# Designing a minibinder against a P-II nitrogen regulator

The target was a P-II family nitrogen regulator from Methanobacteriales: MKVHLRVFVEVENLGRVMNILADEGVTGFYIVEYKGVSPTEWRGFSIKEDPESAISLIHDYARDAVLVCSVVDEELVEPIVARFSRELGDEKYTIIEIPIRRIIVNSPPE

The starting minibinder: DVEFAKKLIELLEKADDEESQELAEELKEELEEMKEEGFSDEEIAAKFFLKASSGVNNKAVLREVAQLFLEYLRNGGSFVFSGVTFVVVQ

Folding the sequences together gives this model.
Amino acid sequence: MKVHLRVFVEVENLGRVMNILADEGVTGFYIVEYKGVSPTEWRGFSIKEDPESAISLIHDYARDAVLVCSVVDEELVEPIVARFSRELGDEKYTIIEIPIRRIIVNSPPE
Amino acid sequence: DVEFAKKLIELLEKADDEESQELAEELKEELEEMKEEGFSDEEIAAKFFLKASSGVNNKAVLREVAQLFLEYLRNGGSFVFSGVTFVVVQ
Repeated sequence: MKVHLRVFVEVENLGRVMNILADEGVTGFYIVEYKGVSPTEWRGFSIKEDPESAISLIHDYARDAVLVCSVVDEELVEPIVARFSRELGDEKYTIIEIPIRRIIVNSPPE
Repeated sequence: DVEFAKKLIELLEKADDEESQELAEELKEELEEMKEEGFSDEEIAAKFFLKASSGVNNKAVLREVAQLFLEYLRNGGSFVFSGVTFVVVQ
């Protein structure tokens, strides 16, 4: 019944993703910041001859991105995906649904 | 105390588009109302971030808003919206 939902978006879409998840009844999620470089945006350069320039170019082409993760009831996934298609259809995003074999939660008091 | 909210308002005021500037005025009034009603800094931060994210269409402004929010979270800020939200900062 529970799945691990992983949402990859460019950083400017973070708030809209959070709005969608909250509106659809997701009660918690976490955010991971990362830098992503797409192969389709890769520009040729020589790293061996000028590593400082190569590092600068990678930094310039890397997109600030976030991974928003939540453990959700499986029945929430299709409504969430439908909202992404409707509201973020012109944006880059990736949604991965991972079935969960087992969840163990330890919540000490206080 | 409400440092994130004030920084977000300043960000929106400085934006070139009228939509962002109108939202900044709305948030100034709402900040005073929420403080008077006893909302926590975390509740105000969440509401303002989500409201700005839905009310602004300028991608550059949205990027700045998101970066400001991520910095708030990195500096120990927390997010509260109708439930418990956990943030893992890398």

Every structure and binding outcome here was predicted by computer, and none was measured.

1. The first variant was N57→S + V84→T. The binder's N57 sat in a loop without steady target contact, while V84, on the second strand, grazed the target's T27 and G28. The pair was predicted to strengthen binding and became the baseline. S57 stayed uninvolved and T84 only brushed T27, so the contacts do not explain the gain.

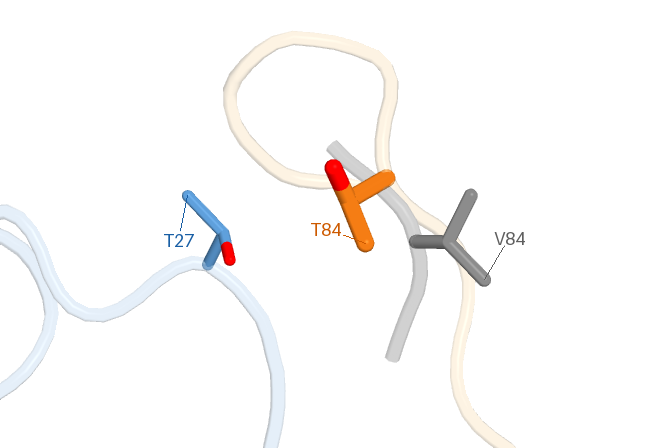
V84→T beside the target's T27, with the old side chain gray, the new one orange and target residues blue. The close-ups each come from a single predicted structure, whose polar contacts are dashed; the text goes by what most predictions agree on, which may be fewer bonds.

2. Next came S54→R + L70→N. On helix 3, S54 skimmed the target's N19; on helix 4, L70 lay against L14, E33 and V66. Predicted binding weakened sharply. R54 hydrogen-bonded to N19 and paired with D23, while N70 hydrogen-bonded to E33 but left L14 and V66. The polar gains probably could not repay the lost hydrophobic packing.

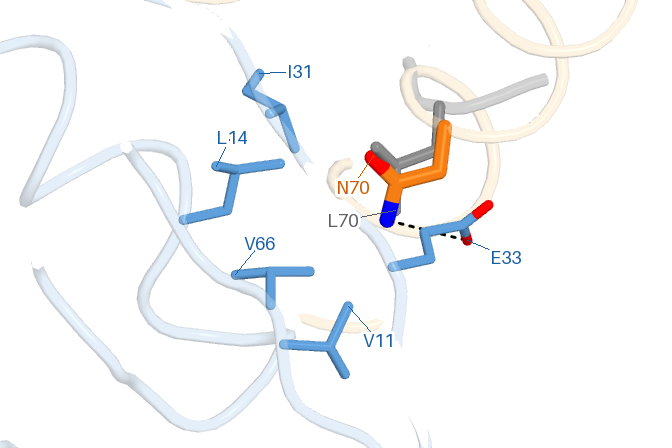
L70→N with the target's V11, L14, I31, E33 and V66.

3. F49→V + L70→R changed two hydrophobic contacts: L70 again, and F49 on helix 3, which covered the target's L14, G15 and M18. This variant was predicted to weaken binding greatly, and no reliable pose emerged. Shrinking one side chain and charging the other may have removed too much cover from L14.

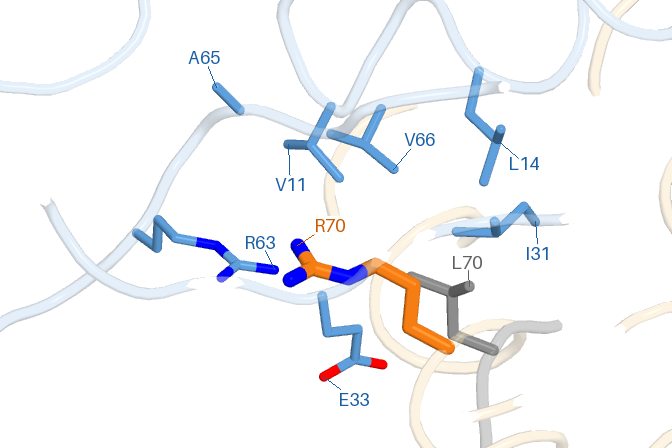
L70→R with the target's V11, L14, I31, E33, R63, A65 and V66.

4. In D41→E + F86→A, the old D41 on helix 3 had no lasting target contact, and F86 on the second strand rested on the target's G28 and F29. Binding was predicted to strengthen, making this the new baseline. E41 stayed clear and A86 still met F29. The binder's F81 left the target's A22, while T84 gained A22, F29 and a hydrogen bond to V26's backbone. Removing the bulky ring may have let the strand settle closer, though neither substitution was tested alone.

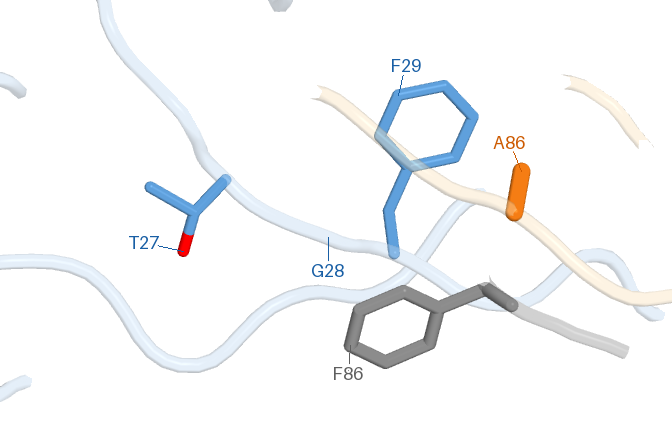
F86→A with the target's T27, G28 and F29.

5. L50→F + V87→A altered helix 3, where L50 touched the target's G15, M18 and N19, and the second strand, where V87 leaned on Y30 and made backbone hydrogen bonds with F29 and I31. The combination was predicted to weaken binding. F50 lost G15, A87 had no steady contact, and T84 came away from A22, V26 and T27. Alanine favors strands less than valine does, which may have loosened the pairing.

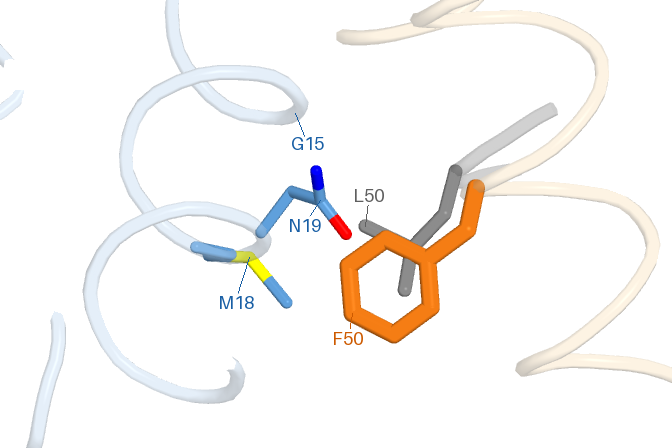
L50→F with the target's G15, M18 and N19.

6. L50→R + L70→K put positive charges in place of two leucines, the first on the target's G15, M18 and N19, the second on L14 and E33. The result was a large predicted weakening. R50 bonded to N19 and D23 but abandoned G15 and M18. K70 packed against L14 and V66 and paired with E33. The new salt bridges likely failed to offset uncovering M18 and placing a charge near nonpolar residues.

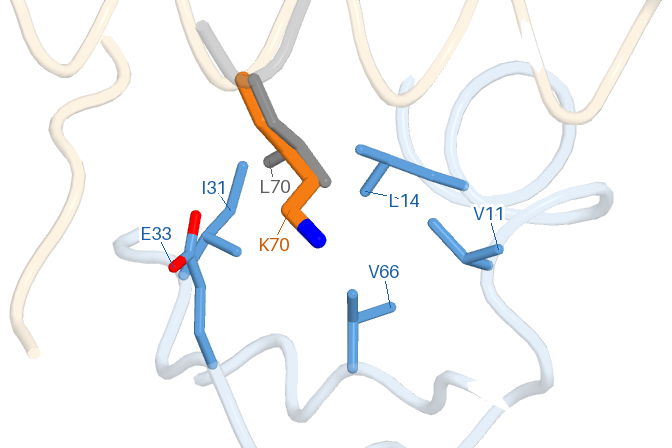
L70→K with the target's V11, L14, I31, E33 and V66.

7. The variant F69→A + T85→R + V88→L touched helix 4 and the second strand. F69 had contacted the target's M18, T85 had paired with the backbone of T27 and F29, and V88 had grazed I31 and E33. Predicted binding weakened. None of the new residues held a steady contact, and the binder's V87 lost Y30 and its bond to F29. Both reduced cover on M18 and a displaced strand could have contributed.

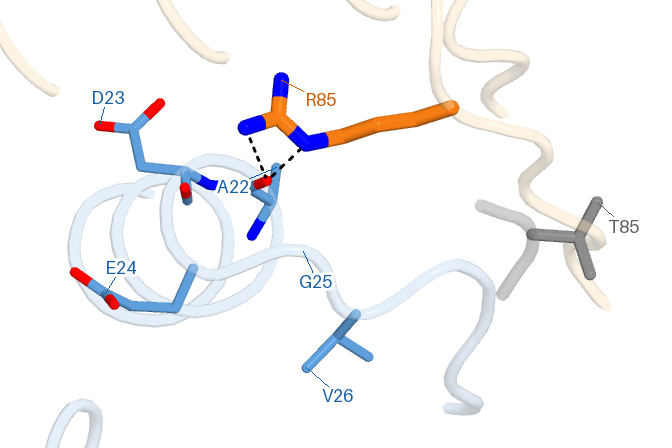
T85→R, with the old binder overlaid on the new pose, near the target's A22, D23, E24, G25 and V26.

8. Q67→V + V87→L replaced a helix 4 glutamine hydrogen-bonded to the target's D64, along with the valine that met F29, Y30 and I31. These substitutions were predicted to weaken binding. V67, which has no polar side-chain group, lost D64, and the binder's R63 switched its salt bridge from E12 to D64. L87 kept Y30 and I31 but dropped the bond to F29, perhaps because leucine suits a strand less well than β-branched valine.

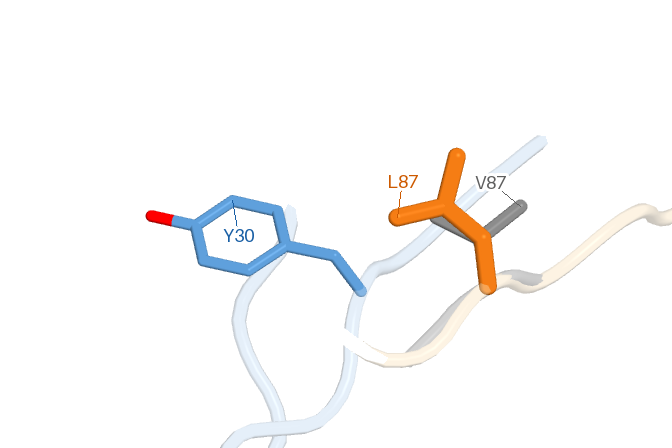
V87→L beside the target's Y30.

9. Three positions changed in A66→I + R74→K + F79→V. On helix 4, A66 sat against the target's V11 and R74 paired with E33; on the first strand, F79 covered M18 and F29. Binding was predicted to weaken greatly. I66 touched V11 and E12, K74 kept the salt bridge, and V79 only skimmed M18. The binder's S53, K59 and Q67 also lost contacts. Isoleucine may have wedged the helices away while valine left a gap.

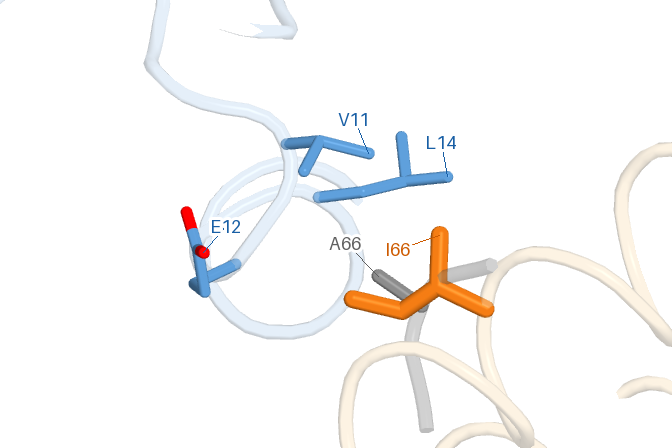
A66→I with the target's V11, E12 and L14.

10. In R63→Q + G83→S, the binder's R63 on helix 4 had lain against the target's V11 and formed a salt bridge with E12, while the loop residue G83 had brushed T27. The predicted effect was weaker binding. Q63 kept V11 and hydrogen-bonded to D64 but lost E12. S83 still brushed T27, though T84 no longer packed there. Giving up a positive charge beside two acidic residues is a plausible cause.

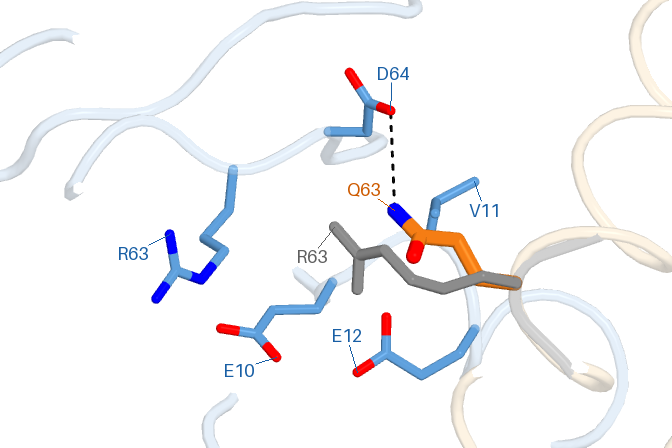
R63→Q with the target's E10, V11, E12, R63 and D64.

11. F79→M + T85→A changed both strands, removing the ring on the target's M18 and F29 and the threonine paired with T27 and F29. This was predicted to weaken binding. M79 reached only M18, and both A85 and V87 lost their backbone bonds to F29. The binder's F81 moved onto A22 and F29, apparently without making up for the frayed pairing.

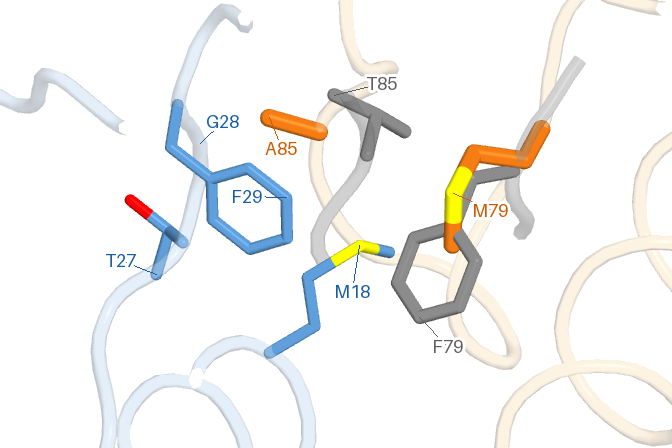
T85→A and F79→M with the target's M18, T27, G28 and F29.

12. F49→I + R74→N shortened the side chain spanning the target's L14, G15 and M18 and the one reaching E33. Binding was predicted to weaken. I49 held only M18, and N74 offered E33 a hydrogen bond in place of a salt bridge. Isoleucine probably lacked the ring's breadth, and the lost charge may have added to the cost.

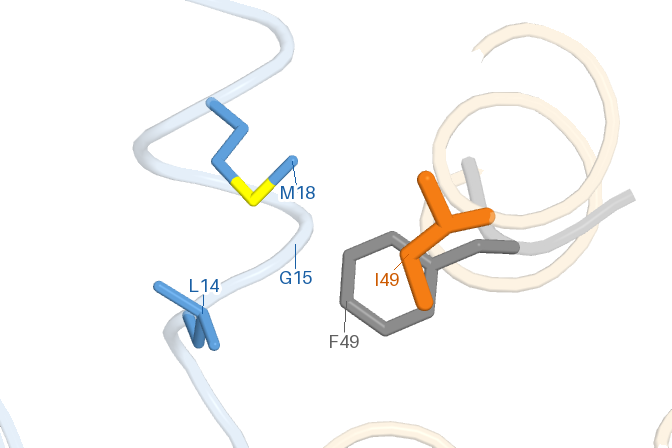
F49→I with the target's L14, G15 and M18.

13. K59→M + F69→M + L70→Q all fell on helix 4, where K59 paired with the target's E91, F69 touched M18, and L70 met L14 and E33. A steep weakening was predicted, with no dependable pose to inspect. The individual effects cannot be separated, but every polar or charged replacement for L70 had accompanied a large decline.

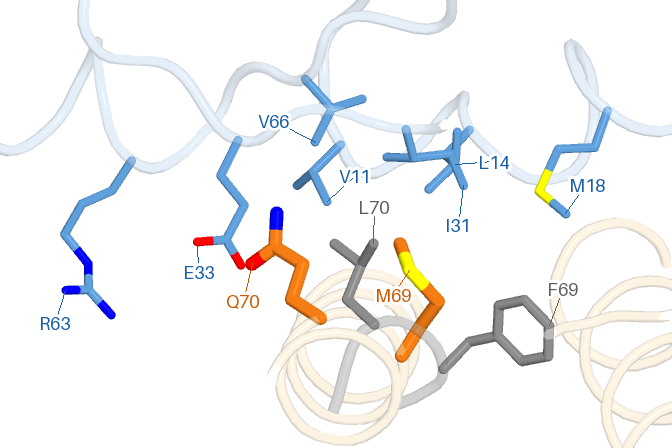
L70→Q and F69→M with the target's V11, L14, M18, I31, E33, R63 and V66.

14. Then came Q67→K + S82→K + V88→L. Q67 had hydrogen-bonded to the target's D64, the loop residue S82 had no steady contact, and V88 had grazed I31 and E33. The variant was predicted to strengthen binding and became the baseline. K67 formed a salt bridge with D64, K82 formed one with D23, and L88 packed against I31 and E33. Any of these could have helped, and the hydrophobic center was left intact. L88 had found no contact in variant 7, so its fit likely depended on a well-seated strand.

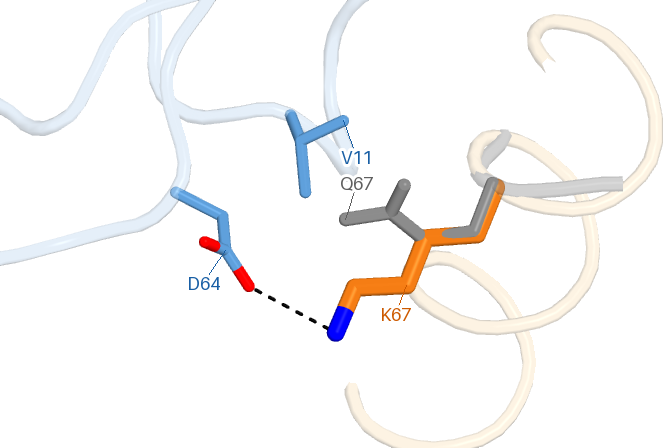
Q67→K with the target's V11 and D64.

15. L62→S + A66→E made two helix 4 positions polar; L62 had rested on the target's E12, and A66 on V11. Predicted binding weakened by a wide margin. S62 hardly reached E12. E66 touched V11 and E12 and hydrogen-bonded to G15's backbone, while the binder's F49 lost L14. As with isoleucine, a larger residue at 66 may have crowded the interface, here also bringing a negative charge near E12.

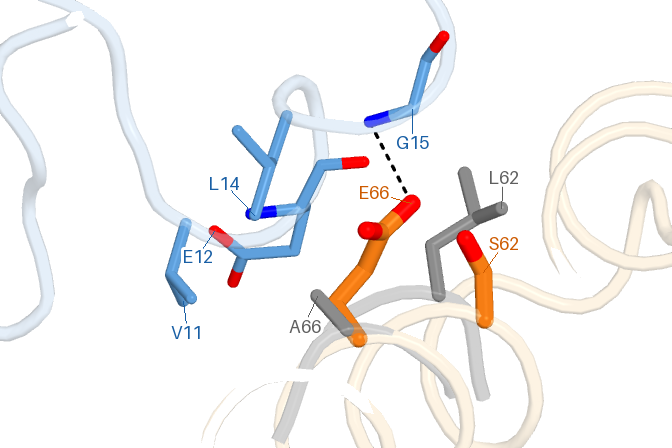
A66→E and L62→S with the target's V11, E12, L14 and G15.

16. Y72→E + T85→R combined a helix 4 position lacking steady target contact with the threonine paired to the target's T27 and F29. The pair was predicted to weaken binding severely. Neither new residue held a contact, and the binder's L50 and F79 both left M18. Arginine again seemed to upset the strand pairing, while losing the tyrosine may have disturbed the binder's own packing.

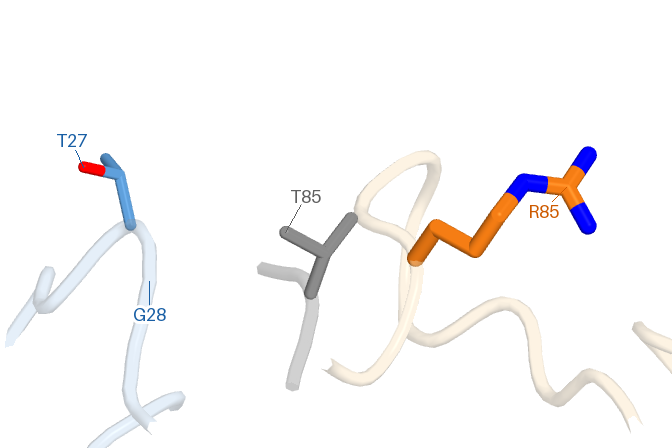
T85→R with the target's T27 and G28.

The best design was variant 14, predicted to bind far more strongly than the start, with a confidently modelled interface. It carried D41→E + N57→S + Q67→K + S82→K + V84→T + F86→A + V88→L.

Its sequence: DVEFAKKLIELLEKADDEESQELAEELKEELEEMKEEGFSEEEIAAKFFLKASSGVSNKAVLREVAKLFLEYLRNGGSFVFKGTTAVLVQ

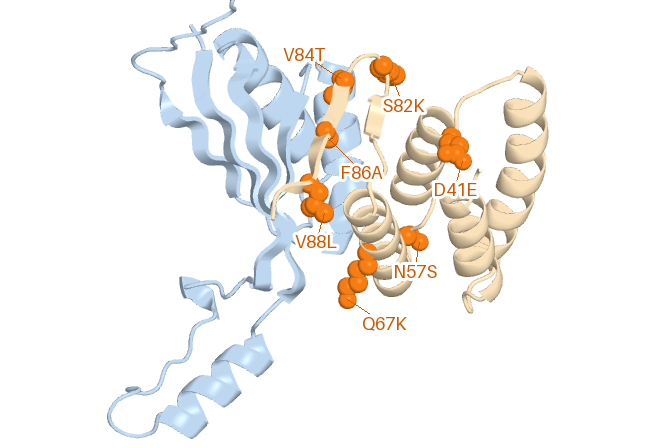
The final complex, with the target pale blue, the binder pale orange and side chains that differ from the start as orange spheres.

Because substitutions were always tested together, the lessons for single positions are inferences. The predictions favor broad hydrophobic cover over the target's L14, G15, M18 and F29, supplied by the binder's F49, L50, F69, L70 and F79, with a small residue at 66 against V11. They also favor a strand paired with the target's T27, F29 and I31, with β-branched residues at binder positions 85 and 87, flanked in the best design by T84, a compact A86 and L88.

Around the rim, the predictions favor positive side chains: the binder's K59, R63, K67, R74 and K82 met the target's E91, E12, D64, E33 and D23, respectively. They disfavor shrinking the central aromatics, enlarging position 66, disrupting the strand, and trading the leucines at 50 or 70 for polar residues, even when the trade adds a salt bridge.